# Nanobody variants against an FMN-binding protein

The target is an FMN-binding protein from Prolixibacteraceae, or possibly one domain of it.

Target sequence: MKNYAFILLFVAGLLLDYSVSNAQNPGKIQKLLARELELDKSEFELQACDLNTELAEKINAAYKLYVKGEHSGLVILANGMGRYDEFTFLVLTNPDKSTRLVRVVNYVSEYGGEIGSKKWLGQFVGYKGEALKYGDDIQAISGATYSASSITHRMTEIMELIQRTDF

Starting nanobody, numbered sequentially rather than by an antibody scheme: QVQLVESGGGLVQPRGSLRLSCAASGFTFDIVAMSWYRQAPGKEREMVSTIHSFKGRTNYSDSVKGRFTISRDNAKNTVYLHMNSLKPEDTAVYYCNAVDGSGEPWGQGTQVTVSS

Computed backbone of the complex, before any changes:
Amino acid sequence: MKNYAFILLFVAGLLLDYSVSNAQNPGKIQKLLARELELDKSEFELQACDLNTELAEKINAAYKLYVKGEHSGLVILANGMGRYDEFTFLVLTNPDKSTRLVRVVNYVSEYGGEIGSKKWLGQFVGYKGEALKYGDDIQAISGATYSASSITHRMTEIMELIQRTDF
Amino acid sequence: QVQLVESGGGLVQPRGSLRLSCAASGFTFDIVAMSWYRQAPGKEREMVSTIHSFKGRTNYSDSVKGRFTISRDNAKNTVYLHMNSLKPEDTAVYYCNAVDGSGEPWGQGTQVTVSS
């Protein structure tokens, strides 16, 4: 049920496979990028990429980012697994396909881990696809081990694949 | 009051060297990754190099790999960029910042000009 959202409810007692498509909404992605890049929405453009079979098994979507007509990197949407629920995260690359930023795009929980997540997620900045080991190359965090371990694994998978893919 | 002060820029001949410094204050420097960025006129600011707090792991953009070295001194809250084999295309204003946003706002930067 990882790819399926049935009920748009935030009320307890319903199945928790709520729509991940809200996090994949191009308008929501544009708003996030405008904030992170400090740009007006008119100053950049996202061009959707076709996904080959291998990519489609690993990621939700990919876009080429253009800022004022120049290629500025790739935007990748993918899922990770927290303790209770899947979550969607975004990877923005530089033009050389190294990691520029990582953000979690939808949270089911409102807990304060989001600020620590930006600091912790900063450990992926500059990463390009070499092997990363949670707890060794990436500092472990207490209380978020499932999410942190999941993102670390997913980043290793995704970034290796991106390096060998023509977009 | 967060403050980032870049220094060490200047005019240099091609194939020359410079060492940039970035003094940080107002945030917990030793637990965040720091990056150098550069911005040439009419271009967006681009990432040049990153040094992480955990185990000092480093990354470099393809355009500077092998020529630039990033380092940090946590006791001095300072990050450095040692630039060798400079090229005219390295001409830009260089900035440092924390990758998680805790170093905002940006400093004034330091101008590096490589003559041709």

All structures and binding effects described here are computer predictions, not laboratory measurements.

## 1. Asp100→Thr

The nanobody's Asp100, in CDR3, rests against Lys118 and Lys119 on a target helix. Swapping it for threonine is predicted to be very damaging, so the starting sequence remains the working design.

The model cannot place this variant on the target with confidence. Aspartate forms no salt bridge here, but its negative charge may still suit the neighbouring lysines in a way that neutral threonine cannot.

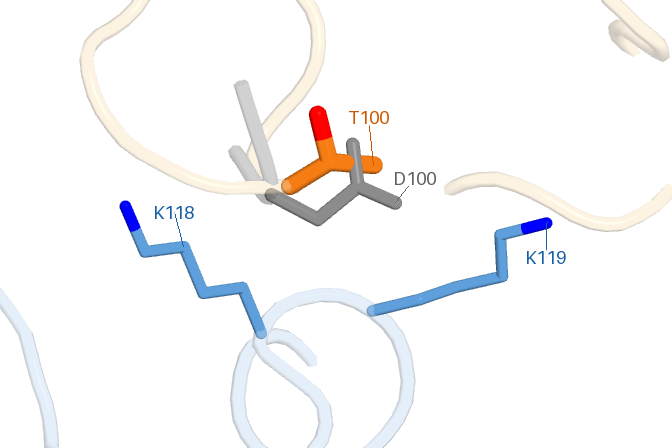
Asp100→Thr near Lys118 and Lys119, with the old side chain in gray, the new one in orange and target residues in blue. Each close-up shows one of several predicted models, with close polar atoms joined by dashes; the text counts only contacts that most of the models share.

## 2. Val32→Leu

Val32 in CDR1 packs against the target's Lys119. With leucine in its place, the nanobody is predicted to bind much more weakly, and valine stays.

No reliable docking arrangement emerges. Both residues are hydrophobic, so shape is the likely problem: leucine reaches farther and may not fit so close to the helix.

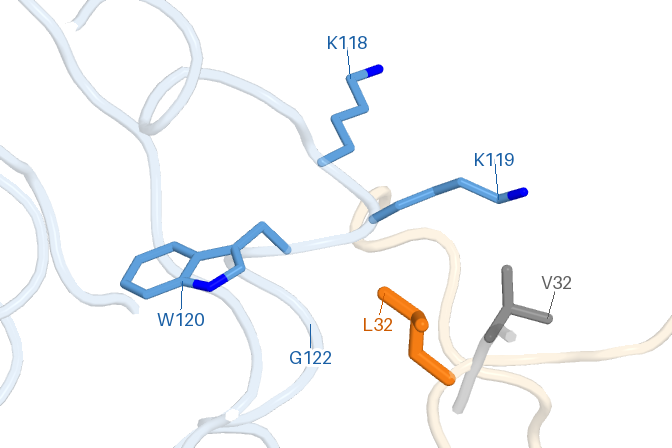
Val32→Leu with target residues Lys118, Lys119, Trp120 and Gly122.

## 3. Phe54→Tyr

In CDR2, Phe54 lies against the target loop residues Asp137, Ile138 and Gln139. Tyrosine is predicted to be tolerated, with essentially no change in binding, and the working design keeps phenylalanine.

Tyr54 preserves that packing and adds a hydrogen bond to the backbone of the target's Asp136. The ring probably does the useful work, while the new bond may only repay the cost of taking a hydroxyl out of water.

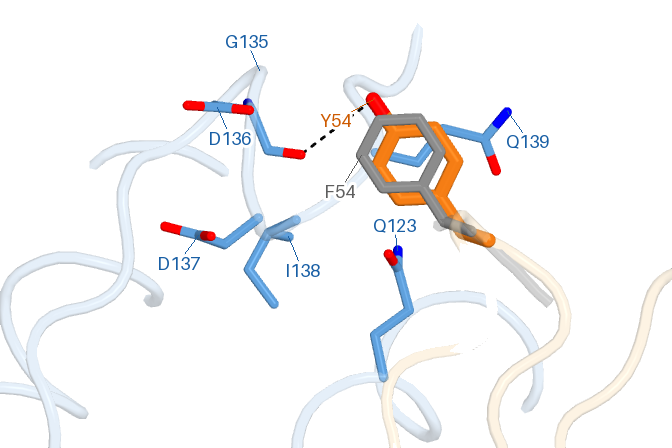
Phe54→Tyr beside the target loop from Gly135 to Gln139.

## 4. Asp100→Ser

Serine replaces the CDR3 aspartate that touches the target's Lys118 and Lys119. The predicted effect is strongly negative, and the swap is dropped.

As with threonine, the complex has no dependable pose. Serine is smaller and unbranched, so threonine's branching is unlikely to be the whole explanation. Both swaps remove the negative charge.

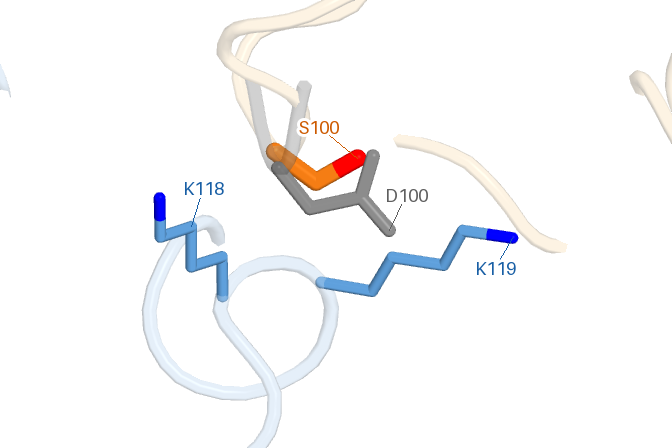
Asp100→Ser next to the target's Lys118 and Lys119.

## 5. Asp100→Gln

Here Asp100, the neighbour of the target's Lys118 and Lys119, becomes the longer, polar glutamine. This is predicted to diminish binding sharply, so aspartate is retained.

Gln100 still touches Lys119 but loses Lys118. The nanobody's Glu104 also no longer sits near the like-charged Glu38 of the target, though any relief is evidently too small to compensate. A neutral amide seems a poor substitute for a carboxylate here.

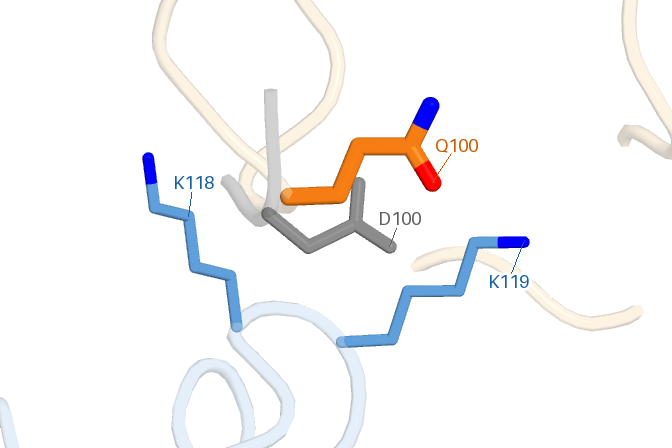
Glutamine in place of Asp100, shown with target residues Lys118 and Lys119.

## 6. His52→Phe

His52 in CDR2 packs against the target's Gln123 and Val125 and hydrogen-bonds to the Val125 backbone. The phenylalanine variant is predicted to bind far more weakly and is set aside.

Its position on the target is uncertain. Phenylalanine offers a ring but has no nitrogens for hydrogen bonding, which suggests that this site needs histidine's polarity, its smaller size, or both.

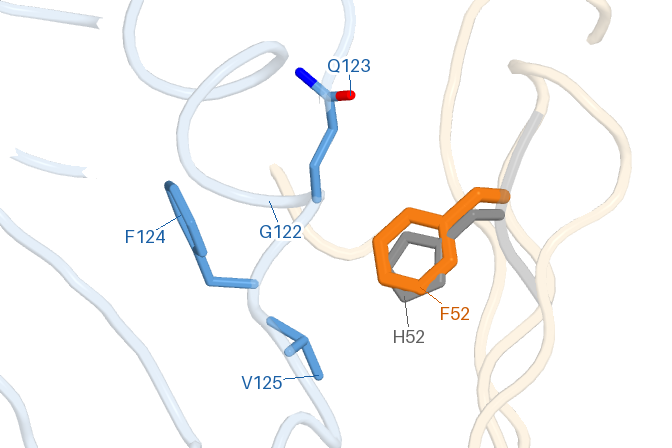
His52→Phe alongside target residues Gly122, Gln123, Phe124 and Val125.

## 7. Asp100→Trp

This swap puts a large aromatic side chain where Asp100 meets the target's Lys118 and Lys119. It is predicted to be severely damaging, and the working design is unchanged.

Tryptophan can in principle stack against lysine chains, but no convincing complex forms in the model. Small, medium and large neutral replacements have all fared badly, making lost charge the simplest shared explanation.

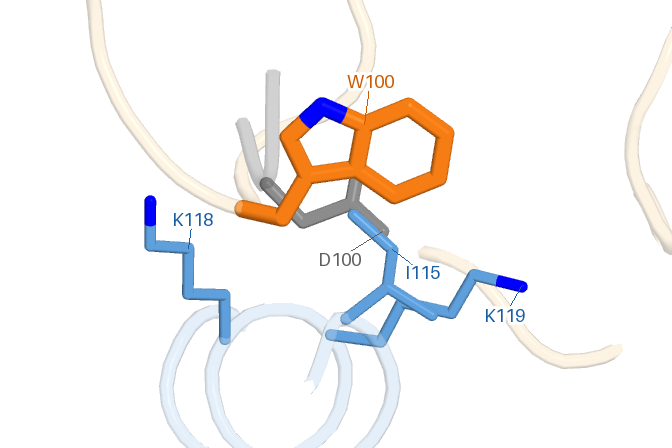
Asp100→Trp near the target's Ile115, Lys118 and Lys119.

## 8. Arg57→Glu

Arg57 in CDR2 donates a hydrogen bond to the backbone of the target's Gln123. Reversing its charge with glutamate has a large negative predicted effect, so arginine stays.

The model settles on no trustworthy pose. Glutamate cannot donate that bond, and it may also be repelled by the target's nearby Glu130 and Asp137.

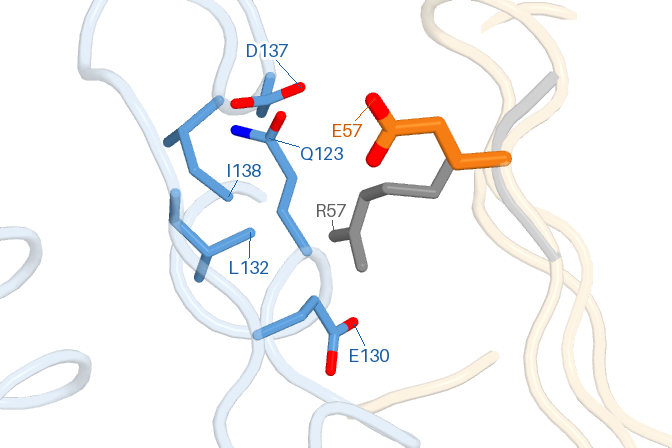
Arg57→Glu, with the variant laid onto the earlier design's pose, near target residues Gln123, Glu130, Leu132, Asp137 and Ile138.

## 9. Glu104→Asp

Glu104 in CDR3 sits close to the target's Glu38, which carries the same charge. Shortening it to aspartate is predicted to boost binding, and this variant becomes the working design.

Asp104 is still near Glu38, so the contacts do not explain the gain. The shorter side chain might ease the repulsion or better suit the shape of CDR3.

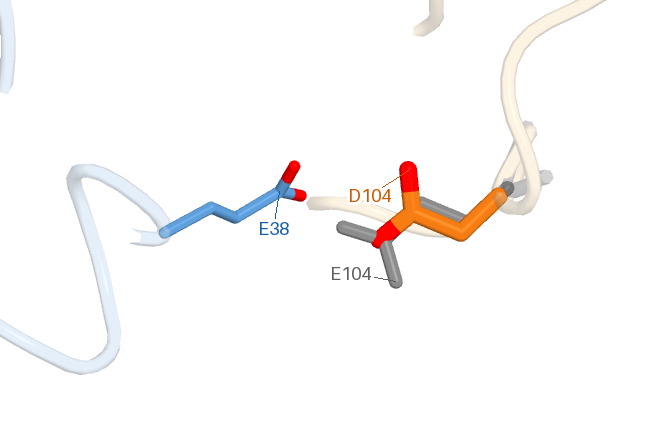
Glu104→Asp and the target's Glu38.

## 10. Phe29→Asp

Phe29 in CDR1 has no consistent contact with the target. Aspartate here is predicted to be advantageous, and it joins Asp104 in the working design.

Asp29 itself only grazes the target's Lys119, but its neighbours change. The nanobody's Asp30 now packs against Lys119 and forms a salt bridge with it, while Val32 gains contact with the target's Gly122. In exchange, the nanobody's Ile31 leaves Lys119, its Met47 leaves Val125, and its Lys43 loses a salt bridge to Glu70.

The benefit therefore looks indirect. Removing the ring may let CDR1 settle differently, with extra negative charge facing the lysine-bearing helix.

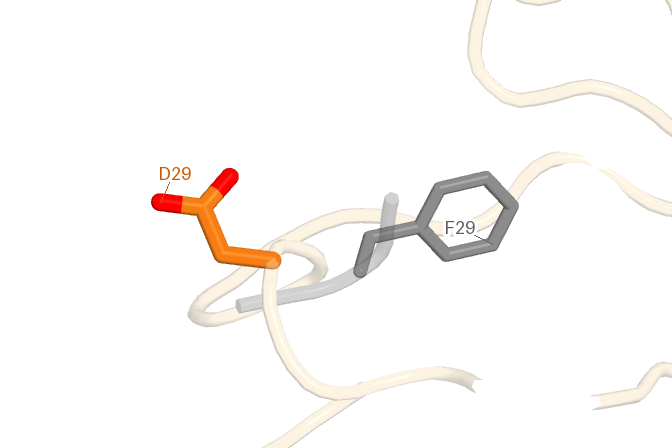
Phe29→Asp, with no target residue close enough to be drawn.

## 11. Ala33→His

Ala33 in CDR1 makes only glancing contact with the target's Gly122. A histidine at this position is predicted to diminish binding greatly and is not kept.

His33 hydrogen-bonds to the Gly122 backbone and packs against Gly122 and the target's Val125. In the framework, Lys43 regains its salt bridge to the target's Glu70, and Asp62 makes a backbone hydrogen bond to the target's Asp96, though this brings like charges together.

Meanwhile, the nanobody loses packing from Asp30 to Lys119 and from Arg57 to Leu132, along with a hydrogen bond from Asn59 to Glu130. The bulkier residue probably shifts the nanobody, winning local contacts at the expense of more useful ones.

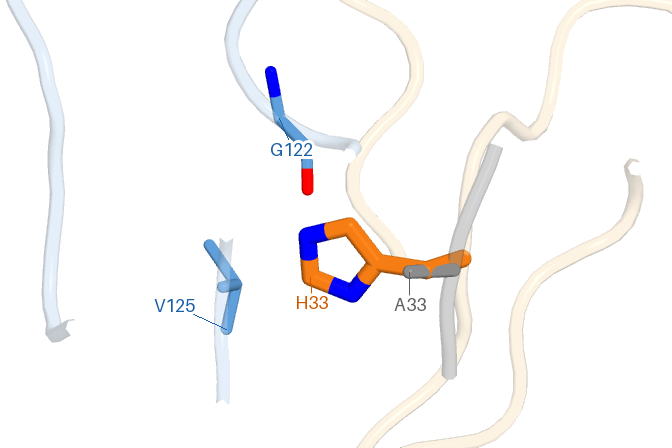
Ala33→His facing the target's Gly122 and Val125.

## 12. Asp104→Ala

In the working design, Asp104 of CDR3 just brushes the target's Arg103. Trimmed to alanine, the variant is predicted to bind more weakly, so Asp104 remains.

Ala104 makes no lasting target contact. If avoiding the target's Glu38 were all that mattered, removing the charge should have helped. Aspartate's advantage over both glutamate and alanine may instead reflect a weak attraction to Arg103 or an effect on loop shape; the contacts leave this open.

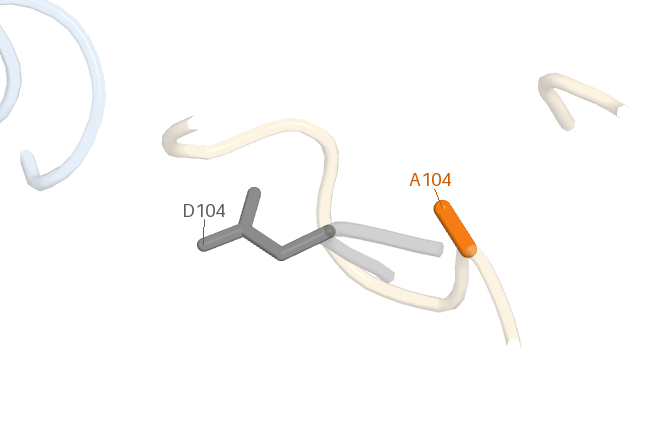
Asp104→Ala, with the old binder laid onto the new pose and no target residue near enough to be drawn.

## 13. Phe54→Leu

Leucine replaces the CDR2 ring that spans the target's Asp137, Ile138 and Gln139. The predicted effect is heavily negative, and Phe54 is kept.

Leu54 reaches Ile138 and Gln139 but not Asp137. The nanobody's Lys55 trades its hydrogen bond to the Asp136 backbone for a salt bridge with that target residue. Its Arg57 gains a salt bridge to Glu130, and its His52 a hydrogen bond to the Gln123 backbone, yet these do not offset the loss. Since tyrosine is tolerated, this loop appears to favor a broad aromatic surface over hydrophobicity alone.

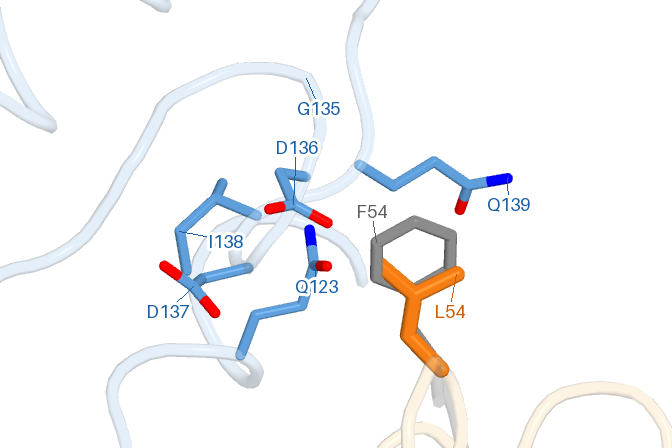
Phe54→Leu against target residues Asp136, Asp137, Ile138 and Gln139.

## 14. Val32→His

Val32 in CDR1 now touches both Lys119 and Gly122 of the target. Histidine is predicted to be highly damaging here, and the working design keeps valine.

His32 retains Lys119 but loses Gly122, and a new salt bridge from the nanobody's Lys55 to the target's Asp136 does not make up for it. Leucine and histidine differ in polarity but are both larger than valine, which points to limited room beside the helix.

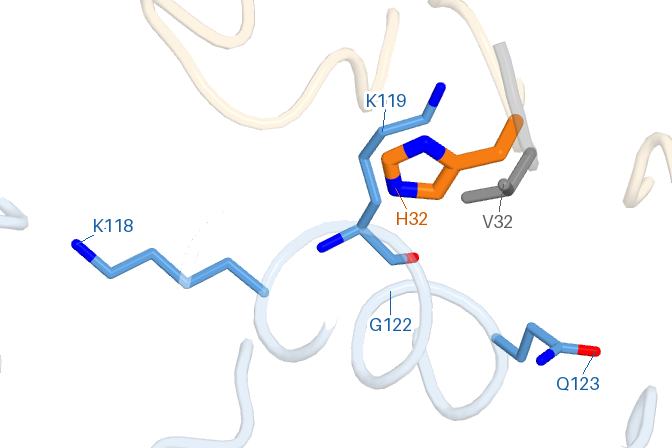
Val32→His with the target's Lys118, Lys119, Gly122 and Gln123.

## 15. Arg57→Tyr

Besides bonding to the target's Gln123 backbone, Arg57 of CDR2 packs against Leu132 in the working design. With tyrosine instead, the nanobody is predicted to bind much more weakly, so the swap is discarded.

Tyr57 gives up both contacts and hydrogen-bonds to the target's Glu130, while the nanobody's Asn59 loses its own bond to that residue. On the nanobody, His52 picks up a bond to the Gln123 backbone and Lys55 a salt bridge to Asp136. Taken with the glutamate result, this suggests that arginine's reach, hydrogen bonding and positive charge are hard to replace.

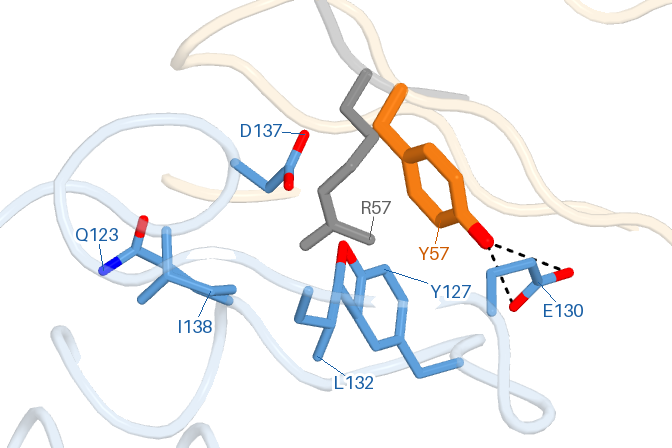
Arg57→Tyr among target residues Gln123, Tyr127, Glu130, Leu132, Asp137 and Ile138.

## 16. Lys55→Pro

Lys55 in CDR2 lies against the target's Asp136 and hydrogen-bonds to its backbone. Proline is predicted to diminish binding, and lysine stays.

Pro55 packs against the target's Asp137 instead. The nanobody's Phe54 gains contact with Asp136, and its His52 bonds to the Gln123 backbone. Proline can neither donate a hydrogen bond nor complement this acidic loop's charge, and its rigid ring may also alter CDR2.

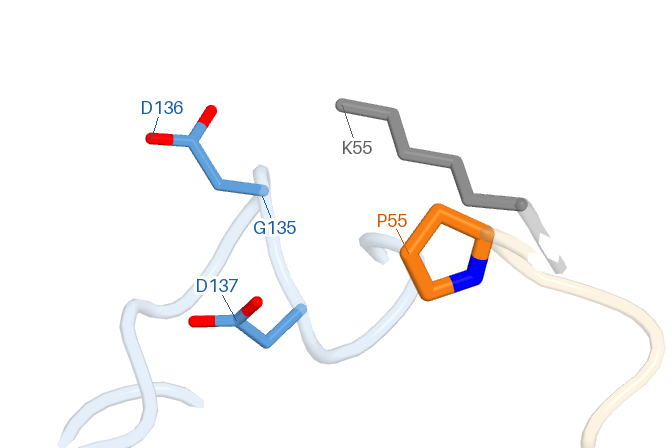
Lys55→Pro beside the target's Gly135, Asp136 and Asp137.

## The final design

The best design carries Phe29→Asp and Glu104→Asp. It is predicted to bind much more tightly than the starting nanobody, and its interface is modelled with confidence.

Final sequence: QVQLVESGGGLVQPRGSLRLSCAASGFTDDIVAMSWYRQAPGKEREMVSTIHSFKGRTNYSDSVKGRFTISRDNAKNTVYLHMNSLKPEDTAVYYCNAVDGSGDPWGQGTQVTVSS

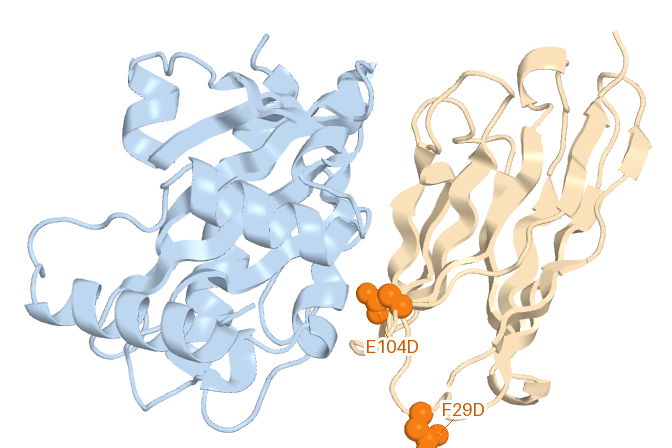
The whole final complex, with the target in pale blue, the nanobody in pale orange and the side chains that differ from the start as orange spheres.

## What this target wants from a binder

At the target helix, the predictions favor acidic and compact side chains. The nanobody's Asp30 forms a salt bridge with Lys119, Val32 fits against Lys119 and Gly122, and Val99 also meets Gly122. Larger residues at 32 and 33 are disfavored.

Along the end of the helix and the following loop, they favor a CDR2 that hydrogen-bonds to the target's backbone: His52 to Val125, Lys55 to Asp136, Arg57 to Gln123 and Asn59 to Gly126. Asn59 also bonds to the target's Glu130, and framework Asp62 pairs with its Lys128, though neither nanobody position is varied here. Position 54 does best with an aromatic ring, phenylalanine or tyrosine, across the target's Asp137 to Gln139.

The predictions also favor aspartate at nanobody positions 29, 100 and 104, although none is a firm contact in the final complex. The swaps to avoid are those that neutralize position 100, crowd the helix, remove the ring at 54 or take away CDR2's hydrogen-bond donors. An added hydrogen bond or salt bridge is not enough to predict tighter binding if it displaces the contacts already holding the nanobody in place.